# Substitutions in a minibinder against formate dehydrogenase subunit gamma

The binder covers a mostly helical surface on formate dehydrogenase subunit gamma from Alphaproteobacteria. Aliphatic and aromatic side chains form a hydrophobic patch there, accompanied by several acidic residues.

The target sequence, which may be one domain of the protein, is: MNKTPNPGFAAEFDPARVREIALRLKDLEGPLLPILHAVSDAFGYVDDRALPIIADMLNLTRAEVHGVVSFYHDFRRQASGRRLVKICRAEACQSMGAMGLIASLEKALGVRLGETSSDREITLEAVYCLGNCALAPAAMIDGQLVGRLDAEKVMQRVRS

The starting design is a 79-residue minibinder: GEERKRRLFREFRRFLEHLRKNGFLSYSDEEIERITSELVEIFDEESGTFDREKMKEVLSKYKLKQLYYIFLEIARRVR

Predicted complex (target, then binder):
Amino acid sequence: MNKTPNPGFAAEFDPARVREIALRLKDLEGPLLPILHAVSDAFGYVDDRALPIIADMLNLTRAEVHGVVSFYHDFRRQASGRRLVKICRAEACQSMGAMGLIASLEKALGVRLGETSSDREITLEAVYCLGNCALAPAAMIDGQLVGRLDAEKVMQRVRS
Amino acid sequence: GEERKRRLFREFRRFLEHLRKNGFLSYSDEEIERITSELVEIFDEESGTFDREKMKEVLSKYKLKQLYYIFLEIARRVR
């Protein structure tokens, strides 16, 4: 049974697509961040191999591009697993047991927070605000907001 | 206000220190503080923005003009 993977899972690195994105946006005022966001949107992450392509297109140094992409927390640098689980750690979610949920998931999934399982099936991350604290404990699972979670509900969604 | 300028100072310094840590520039702590101070001094609290030409001049002085739009984005995120 196939489940639609998270938006970034099937994104094999493709230098031609990076060049296409960069070419489309290079004439904007301040094009670097727009290009990085577009690459992130297209692949679900910004592959390190994209950086020299972008640098060459914009006539910037590779060090400059690297410095920018590594400064912002916005950009994932590695592809996620097939399923991406982002657990909210906002104050309201912590009050509703988010840290215990995270500990249970680490154990059940065999993955540490911030890491991807060795079989590349699941990435588990924390986020600090999803904007839906009324649904605590909340998570974003493959781009969809889900609330009132416990470990069993998360496991059902990622294994189905 | 003054709290915004302090946050701005902190974020510009953090960015320059980040670039240095990653080997992308070699300015001393004193130089980073000077660059950061000059950038914050041109921030117009009333308009909540920078004079673009003055900002480019400061960045050019320190060979950072290519990062102009990054500094603008950092400032935008400070509120």
């Amino acid at each position: 049974m196939n489940k639609t993977p998270n938006p970034g899972f099937a994104a094999e690195f493709d230098p031609a697509r990076v060049r296409e994105i960069a070419l489309r946006l290079k004439d904007l005022e301040g094009p670097l961040l727009p290009i990085l966001h577009a690459v992130s949107d297209a692949f679900g992450y910004v592959d390190d191999r994209a950086l020299p392509i972008i640098a060459d297109m914009l006539n910037l140094t590779r060090a400059e591009v690297h410095g920018v992409v590594s400064f912002y927390h916005d950009f994932r640098r590695q592809a996620s697993g097939r399923r991406l689980v982002k657990i909210c750690r906002a104050e309201a979610c912590q009050s509703m047991g988010a840290m215990g949920l995270i500990a249970s998931l680490e154990k059940a999934l065999g993955v540490r927070l911030g890491e991807t399982s060795s079989d590349r099936e699941i990435t588990l991350e924390a986020v600090y605000c999803l904007g839906n604290c009324a649904l605590a404990p909340a998570a974003m699972i493959d781009g969809q907001l889900v609330g009132r979670l416990d470990a069993e509900k998360v496991m059902q969604r990622v294994r189905s | 206000g003054e709290e915004r300028k302090r946050r701005l100072f902190r974020e510009f310094r953090r960015f320059l220190e980040h670039l240095r840590k990653n080997g992308f520039l070699s300015y001393s702590d004193e130089e980073i503080e000077r660059i950061t101070s000059e950038l914050v001094e041109i921030f117009d609290e009333e308009s909540g923005t920078f004079d673009r030409e003055k900002m480019k001049e400061v960045l050019s002085k320190y060979k950072l003009k290519q990062l102009y739009y990054i500094f603008l984005e950092i400032a935008r995120r400070v509120r």

The target's patch includes Leu33, Val68, Phe71 and Tyr72, and its acids are Glu29, Glu64 and Asp74. At the start, binder helix 1 gathers around target Phe71, while helix 4 lies across the patch and reaches both Glu29 and Asp74 of the target.

All structures and binding outcomes here are computational predictions, and none has been measured. Each mutant is made from, and compared with, the best design so far, called the reference. Substitutions always refer to the binder.

1. F15Y is expected to reduce affinity. In the reference, Phe15 of binder helix 1 rests against target Phe71. Tyrosine adds only a hydroxyl, yet the mutant cannot be placed reliably on the target. A polar group may be poorly accommodated in this hydrophobic contact, and Phe15 stays.

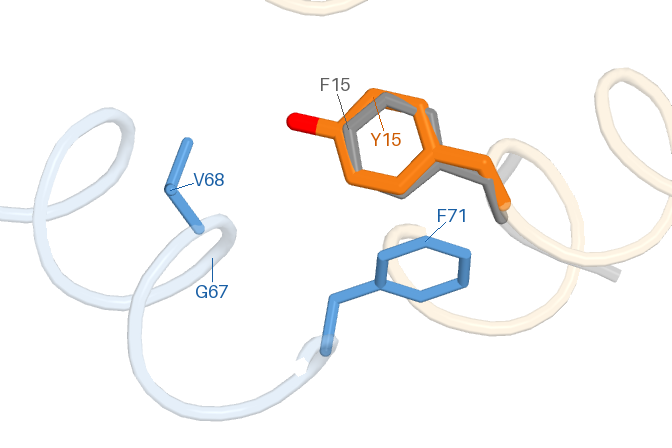
F15Y is shown near target Gly67, Val68 and Phe71, with the old side chain gray, the new one orange and target residues blue. Only one of the repeated predictions is pictured each time, with dashes for its possible hydrogen bonds; the discussion ignores those that don't recur across predictions.

2. Together, F15W, N22L and R52W are predicted to reduce affinity. They alter the ring that meets target Phe71, a helix 1 asparagine that grazes target His66, and a helix 3 arginine that forms a salt bridge with target Glu29. No dependable binding arrangement emerges. Added bulk or lost charge could be responsible, but the effects cannot be separated.

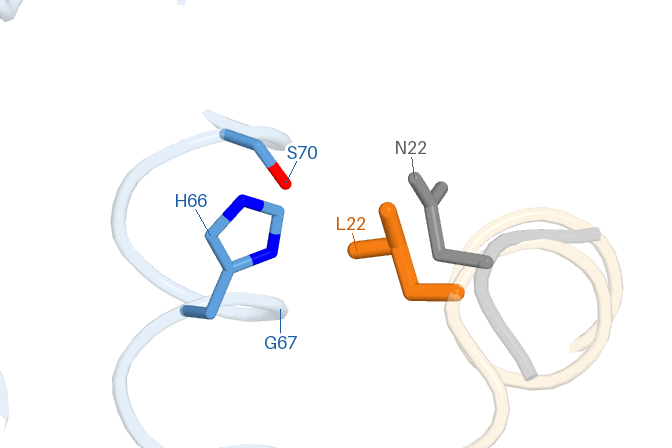
N22L appears beside target His66, Gly67 and Ser70, with the mutant laid onto the reference's pose.

3. K56R, Y68R and I70M are jointly expected to enhance affinity greatly. Binder Lys56 in helix 3 and Tyr68 in helix 4 have no consistent target contact, whereas Arg56 forms a salt bridge with target Glu29 and Arg68 lies against it. In helix 4, Met70 keeps the isoleucine's contacts with target Leu33, Val68 and Tyr72 and also reaches Phe71. Binder Tyr69 gives up its hydrogen bond and packing with target Glu29 and gains contact with Leu33 and Pro34, while binder His18 loses a hydrogen bond to the backbone of target Phe71. Positive charge near an acid and a flexible hydrophobic chain in the patch both plausibly help, though no substitution can be credited alone. All three enter the reference.

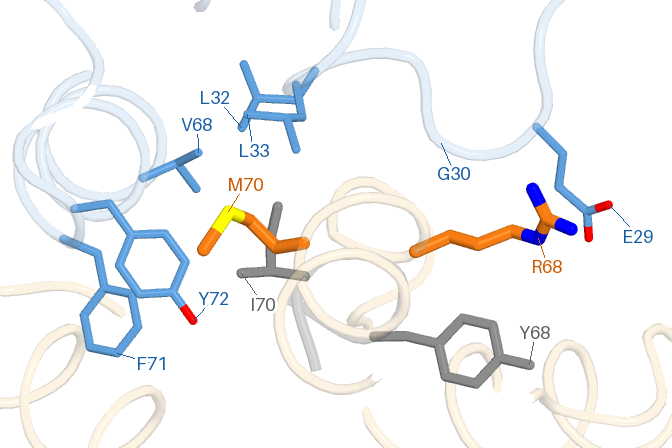
I70M and Y68R are drawn with target residues including Glu29, Leu33, Val68, Phe71 and Tyr72.

4. L67F is predicted to enhance affinity. Leu67, in the binder loop before helix 4, only brushes target Val68. The larger ring settles against both Val68 and Glu64 of the target, and neighbouring binder Gln66 gains a hydrogen bond to Glu64. Phenylalanine seems to fill space that leucine leaves open, and it is carried forward.

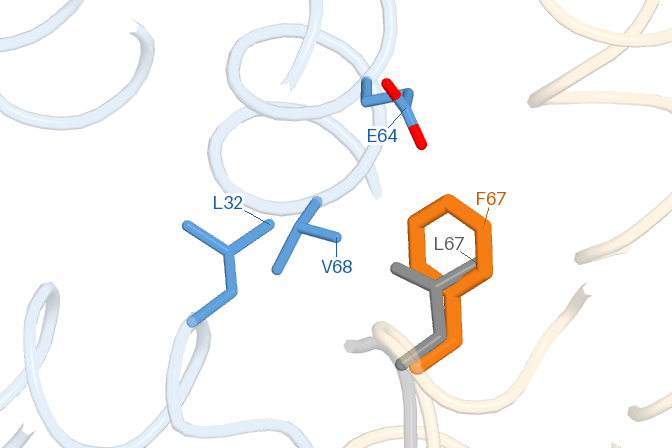
L67F is shown with target Leu32, Glu64 and Val68.

5. Combining G23N, R52K and Q66M is expected to reduce affinity sharply. In the reference, binder loop residue Gly23 skims target Ala63, binder Arg52 pairs with target Glu29, and binder Gln66 touches target Leu60 while hydrogen bonding to Glu64. The mutant's placement is uncertain. A methionine side chain cannot donate that hydrogen bond, and replacing glycine may strain the loop, but neither cause is isolated.

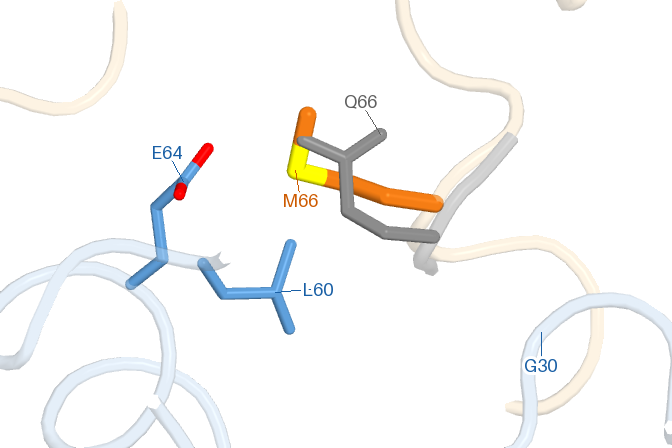
Q66M is shown with target Gly30, Leu60 and Glu64.

6. With E73K, a large reduction in affinity is expected. Glu73 of binder helix 4 leans on target Leu33, and the lysine mutant yields no trustworthy complex. That contact does not explain so large an effect, but the result cautions against assuming that an acidic surface welcomes positive charge everywhere.

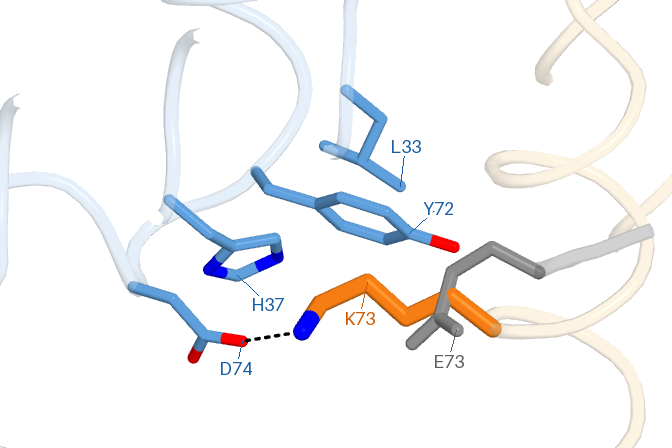
E73K appears with target Leu33, His37, Tyr72 and Asp74.

7. R68K is predicted to reduce affinity greatly. Binder Lys68 still lies against target Glu29 and now forms a salt bridge with it, while binder Arg52 loses its own. This exchange does not readily account for the size of the drop. Arginine's broad, flat end may fit position 68 in a way that charge alone cannot replace.

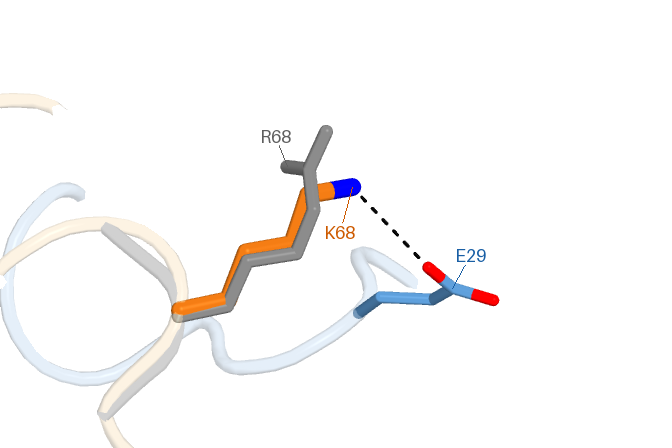
R68K is drawn beside target Glu29.

8. F15W, now on its own, is expected to reduce affinity substantially. Where binder Phe15 meets target Phe71 in the reference, the tryptophan mutant has no well-defined position on the target. The double ring may be too bulky, suggesting that aromatic character is not enough here.

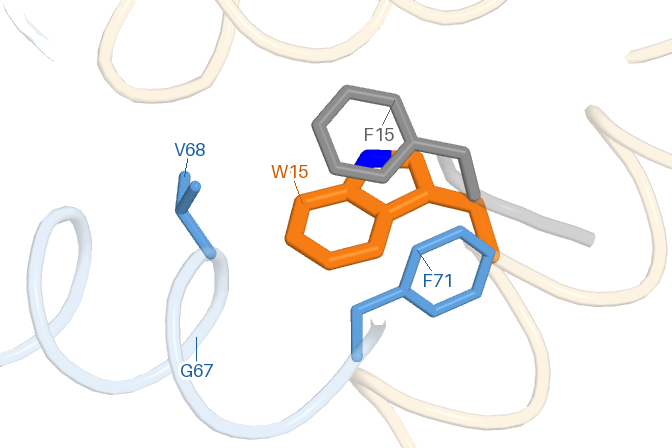
F15W is shown with target Gly67, Val68 and Phe71.

9. F24V is expected to enhance affinity. In the loop after binder helix 1, Phe24 contacts target Glu64. Valine keeps that contact and adds target Ala63, although binder Asn22 loses touch with target Gly67. A compact side chain may let the loop sit more comfortably against the target helix. This mutant becomes the reference.

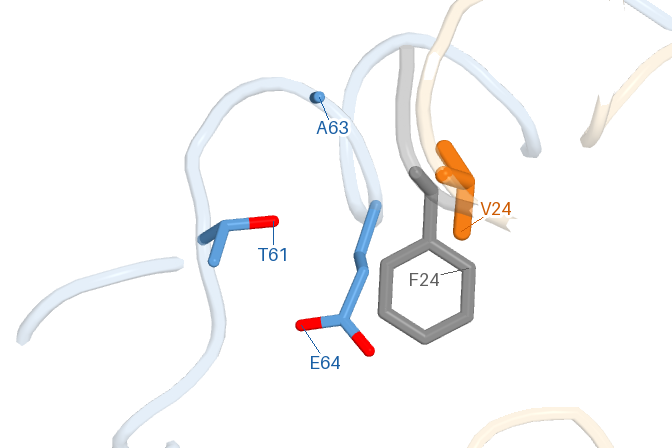
F24V appears with target Thr61, Ala63 and Glu64.

10. R52K leaves predicted affinity about the same. Binder Arg52 forms a salt bridge with target Glu29, while lysine makes no lasting target contact. The bridge seems dispensable, perhaps because binder Arg56 and Arg68 also engage that acid, so its loss alone is unlikely to explain mutant 7. The reference keeps Arg52.

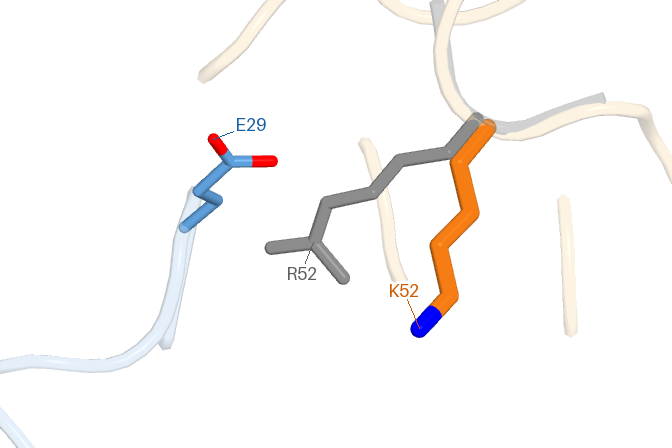
R52K is drawn beside target Glu29.

11. M70W is expected to reduce affinity markedly. Tryptophan keeps methionine's target partners, Leu33, Val68, Phe71 and Tyr72, and adds Leu36. Other contacts rearrange: binder His18 and Leu19 stop packing against target Gly67, and binder Val24 leaves target Ala63, although helix 1 forms new contacts, including a His18 hydrogen bond to the target Phe71 backbone. The rigid ring may shift the whole binder, so touching more residues need not mean a better fit.

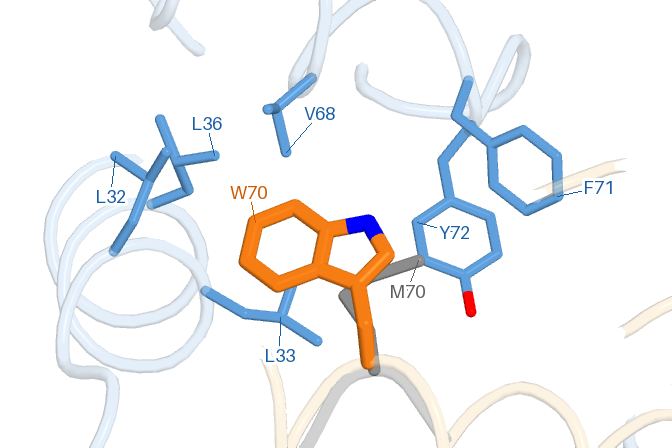
M70W is shown with target Leu32, Leu33, Leu36, Val68, Phe71 and Tyr72, with the old binder laid onto the new pose.

12. For F15N, the prediction is a steep reduction in affinity. Small, polar asparagine replaces the binder ring that meets target Phe71, and no reliable complex results. It probably offers too little hydrophobic surface.

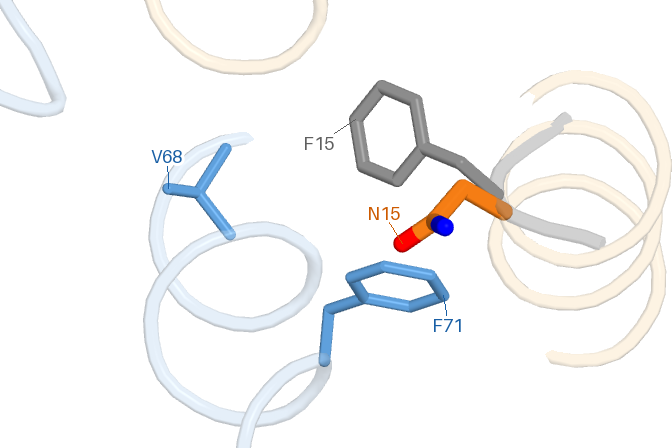
F15N appears near target Val68 and Phe71, with the mutant laid onto the reference's pose.

13. F15K is expected to reduce affinity greatly. This mutant also lacks a convincing placement. Lysine has no flat face to offer target Phe71, and its charge would probably be costly to bury.

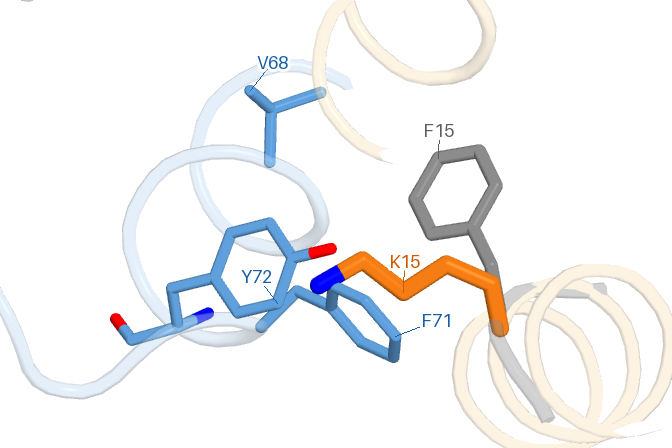
F15K appears near target Val68, Phe71 and Tyr72, with the mutant laid onto the reference's pose.

14. Y69K is predicted to reduce affinity. Tyr69 of binder helix 4 covers target Gly30, Leu33 and Pro34, whereas lysine reaches Gly30 and Leu33 but misses the proline. Aromatic rings often stack well on proline, which may be tyrosine's advantage.

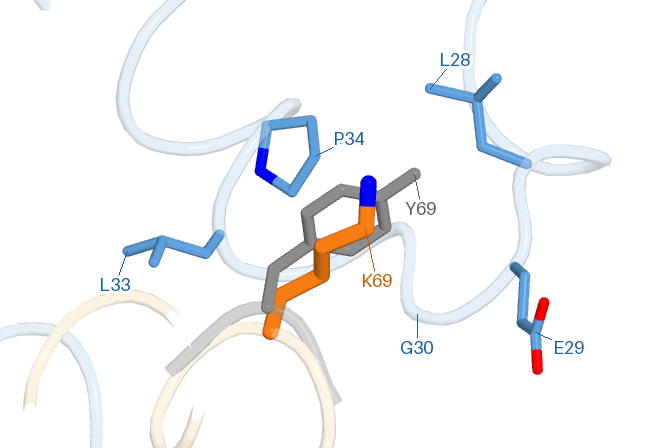
Y69K is shown with target Leu28, Glu29, Gly30, Leu33 and Pro34.

15. K65M is expected to leave affinity essentially unchanged. Binder loop residue Lys65 has only a glancing contact with target Gly30. Methionine lies against target Glu29, but binder Met70 loses contact with target Val68. The gain and loss may offset each other, and Lys65 stays.

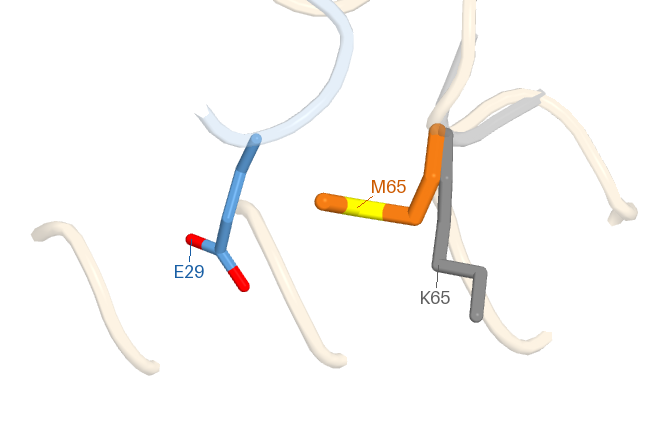
K65M is drawn beside target Glu29.

16. R14K makes little difference to expected affinity. At this position in binder helix 1, both side chains rest on target Phe71, presumably through their hydrocarbon stems. Binder Tyr69 gains a contact with target Leu28 without evident benefit, and the reference keeps Arg14.

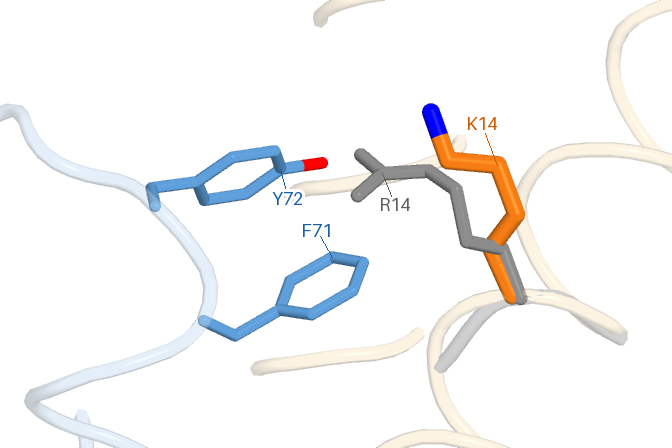
R14K is shown with target Phe71 and Tyr72.

17. R14I, Q66L and R77K together are expected to reduce affinity. Binder Ile14 still meets target Phe71, and Lys77 in helix 4 preserves the contact with target Tyr72 and the salt bridge to Asp74. Binder Leu66 touches target Leu60 and Glu64 but lacks glutamine's hydrogen bond. Elsewhere, binder Phe67 leaves target Glu64, and target Tyr72 loses binder Ile74 while gaining packing and a hydrogen bond from binder Glu73. The missing bond to Glu64 is a plausible cause, though Q66L is not tested alone.

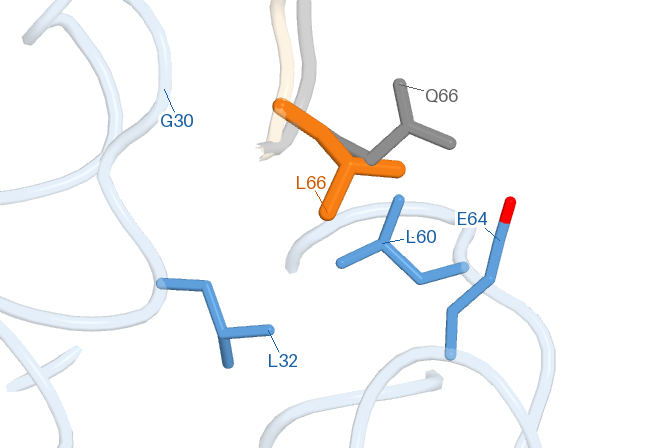
Q66L appears with target Gly30, Leu32, Leu60 and Glu64.

The best design overall is mutant 9, which carries F24V, K56R, L67F, Y68R and I70M. Its interface is modelled with confidence, and its predicted affinity is far greater than the starting design's.

Its sequence is: GEERKRRLFREFRRFLEHLRKNGVLSYSDEEIERITSELVEIFDEESGTFDREKMREVLSKYKLKQFRYMFLEIARRVR

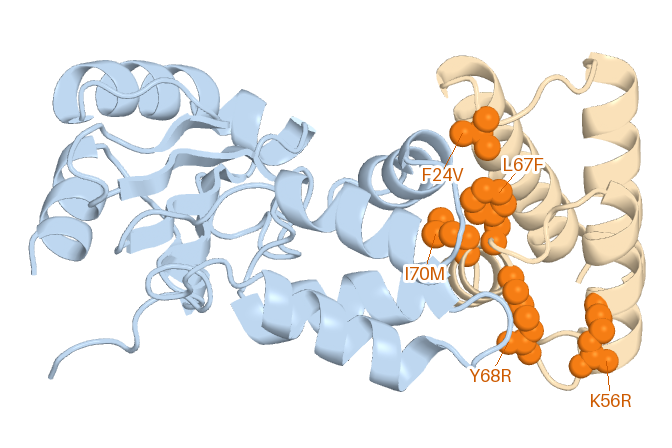
The whole final complex is shown with the target pale blue, the binder pale orange and the side chains that differ from the start as orange spheres.

Against this target, the predictions favor closely fitted hydrophobic side chains over the patch. On the binder, that means phenylalanine at 15 against target Phe71, flexible methionine at 70, phenylalanine at 67 against target Val68, and tyrosine at 69 over target Pro34. Compact valine suits loop position 24.

The favored polar arrangement places binder arginines at 56 and 68 beside target Glu29, glutamine at 66 by target Glu64, and a basic residue at 77 by target Asp74, though only position 68 among these is tested alone. Binder His18, Leu19 and Ile74 also line the interface but are never varied. Positions 14 and 52 tolerate lysine, and 65 tolerates methionine. The predictions disfavor larger or more polar residues at 15, tryptophan at 70, and lysine at 68, 69 or 73.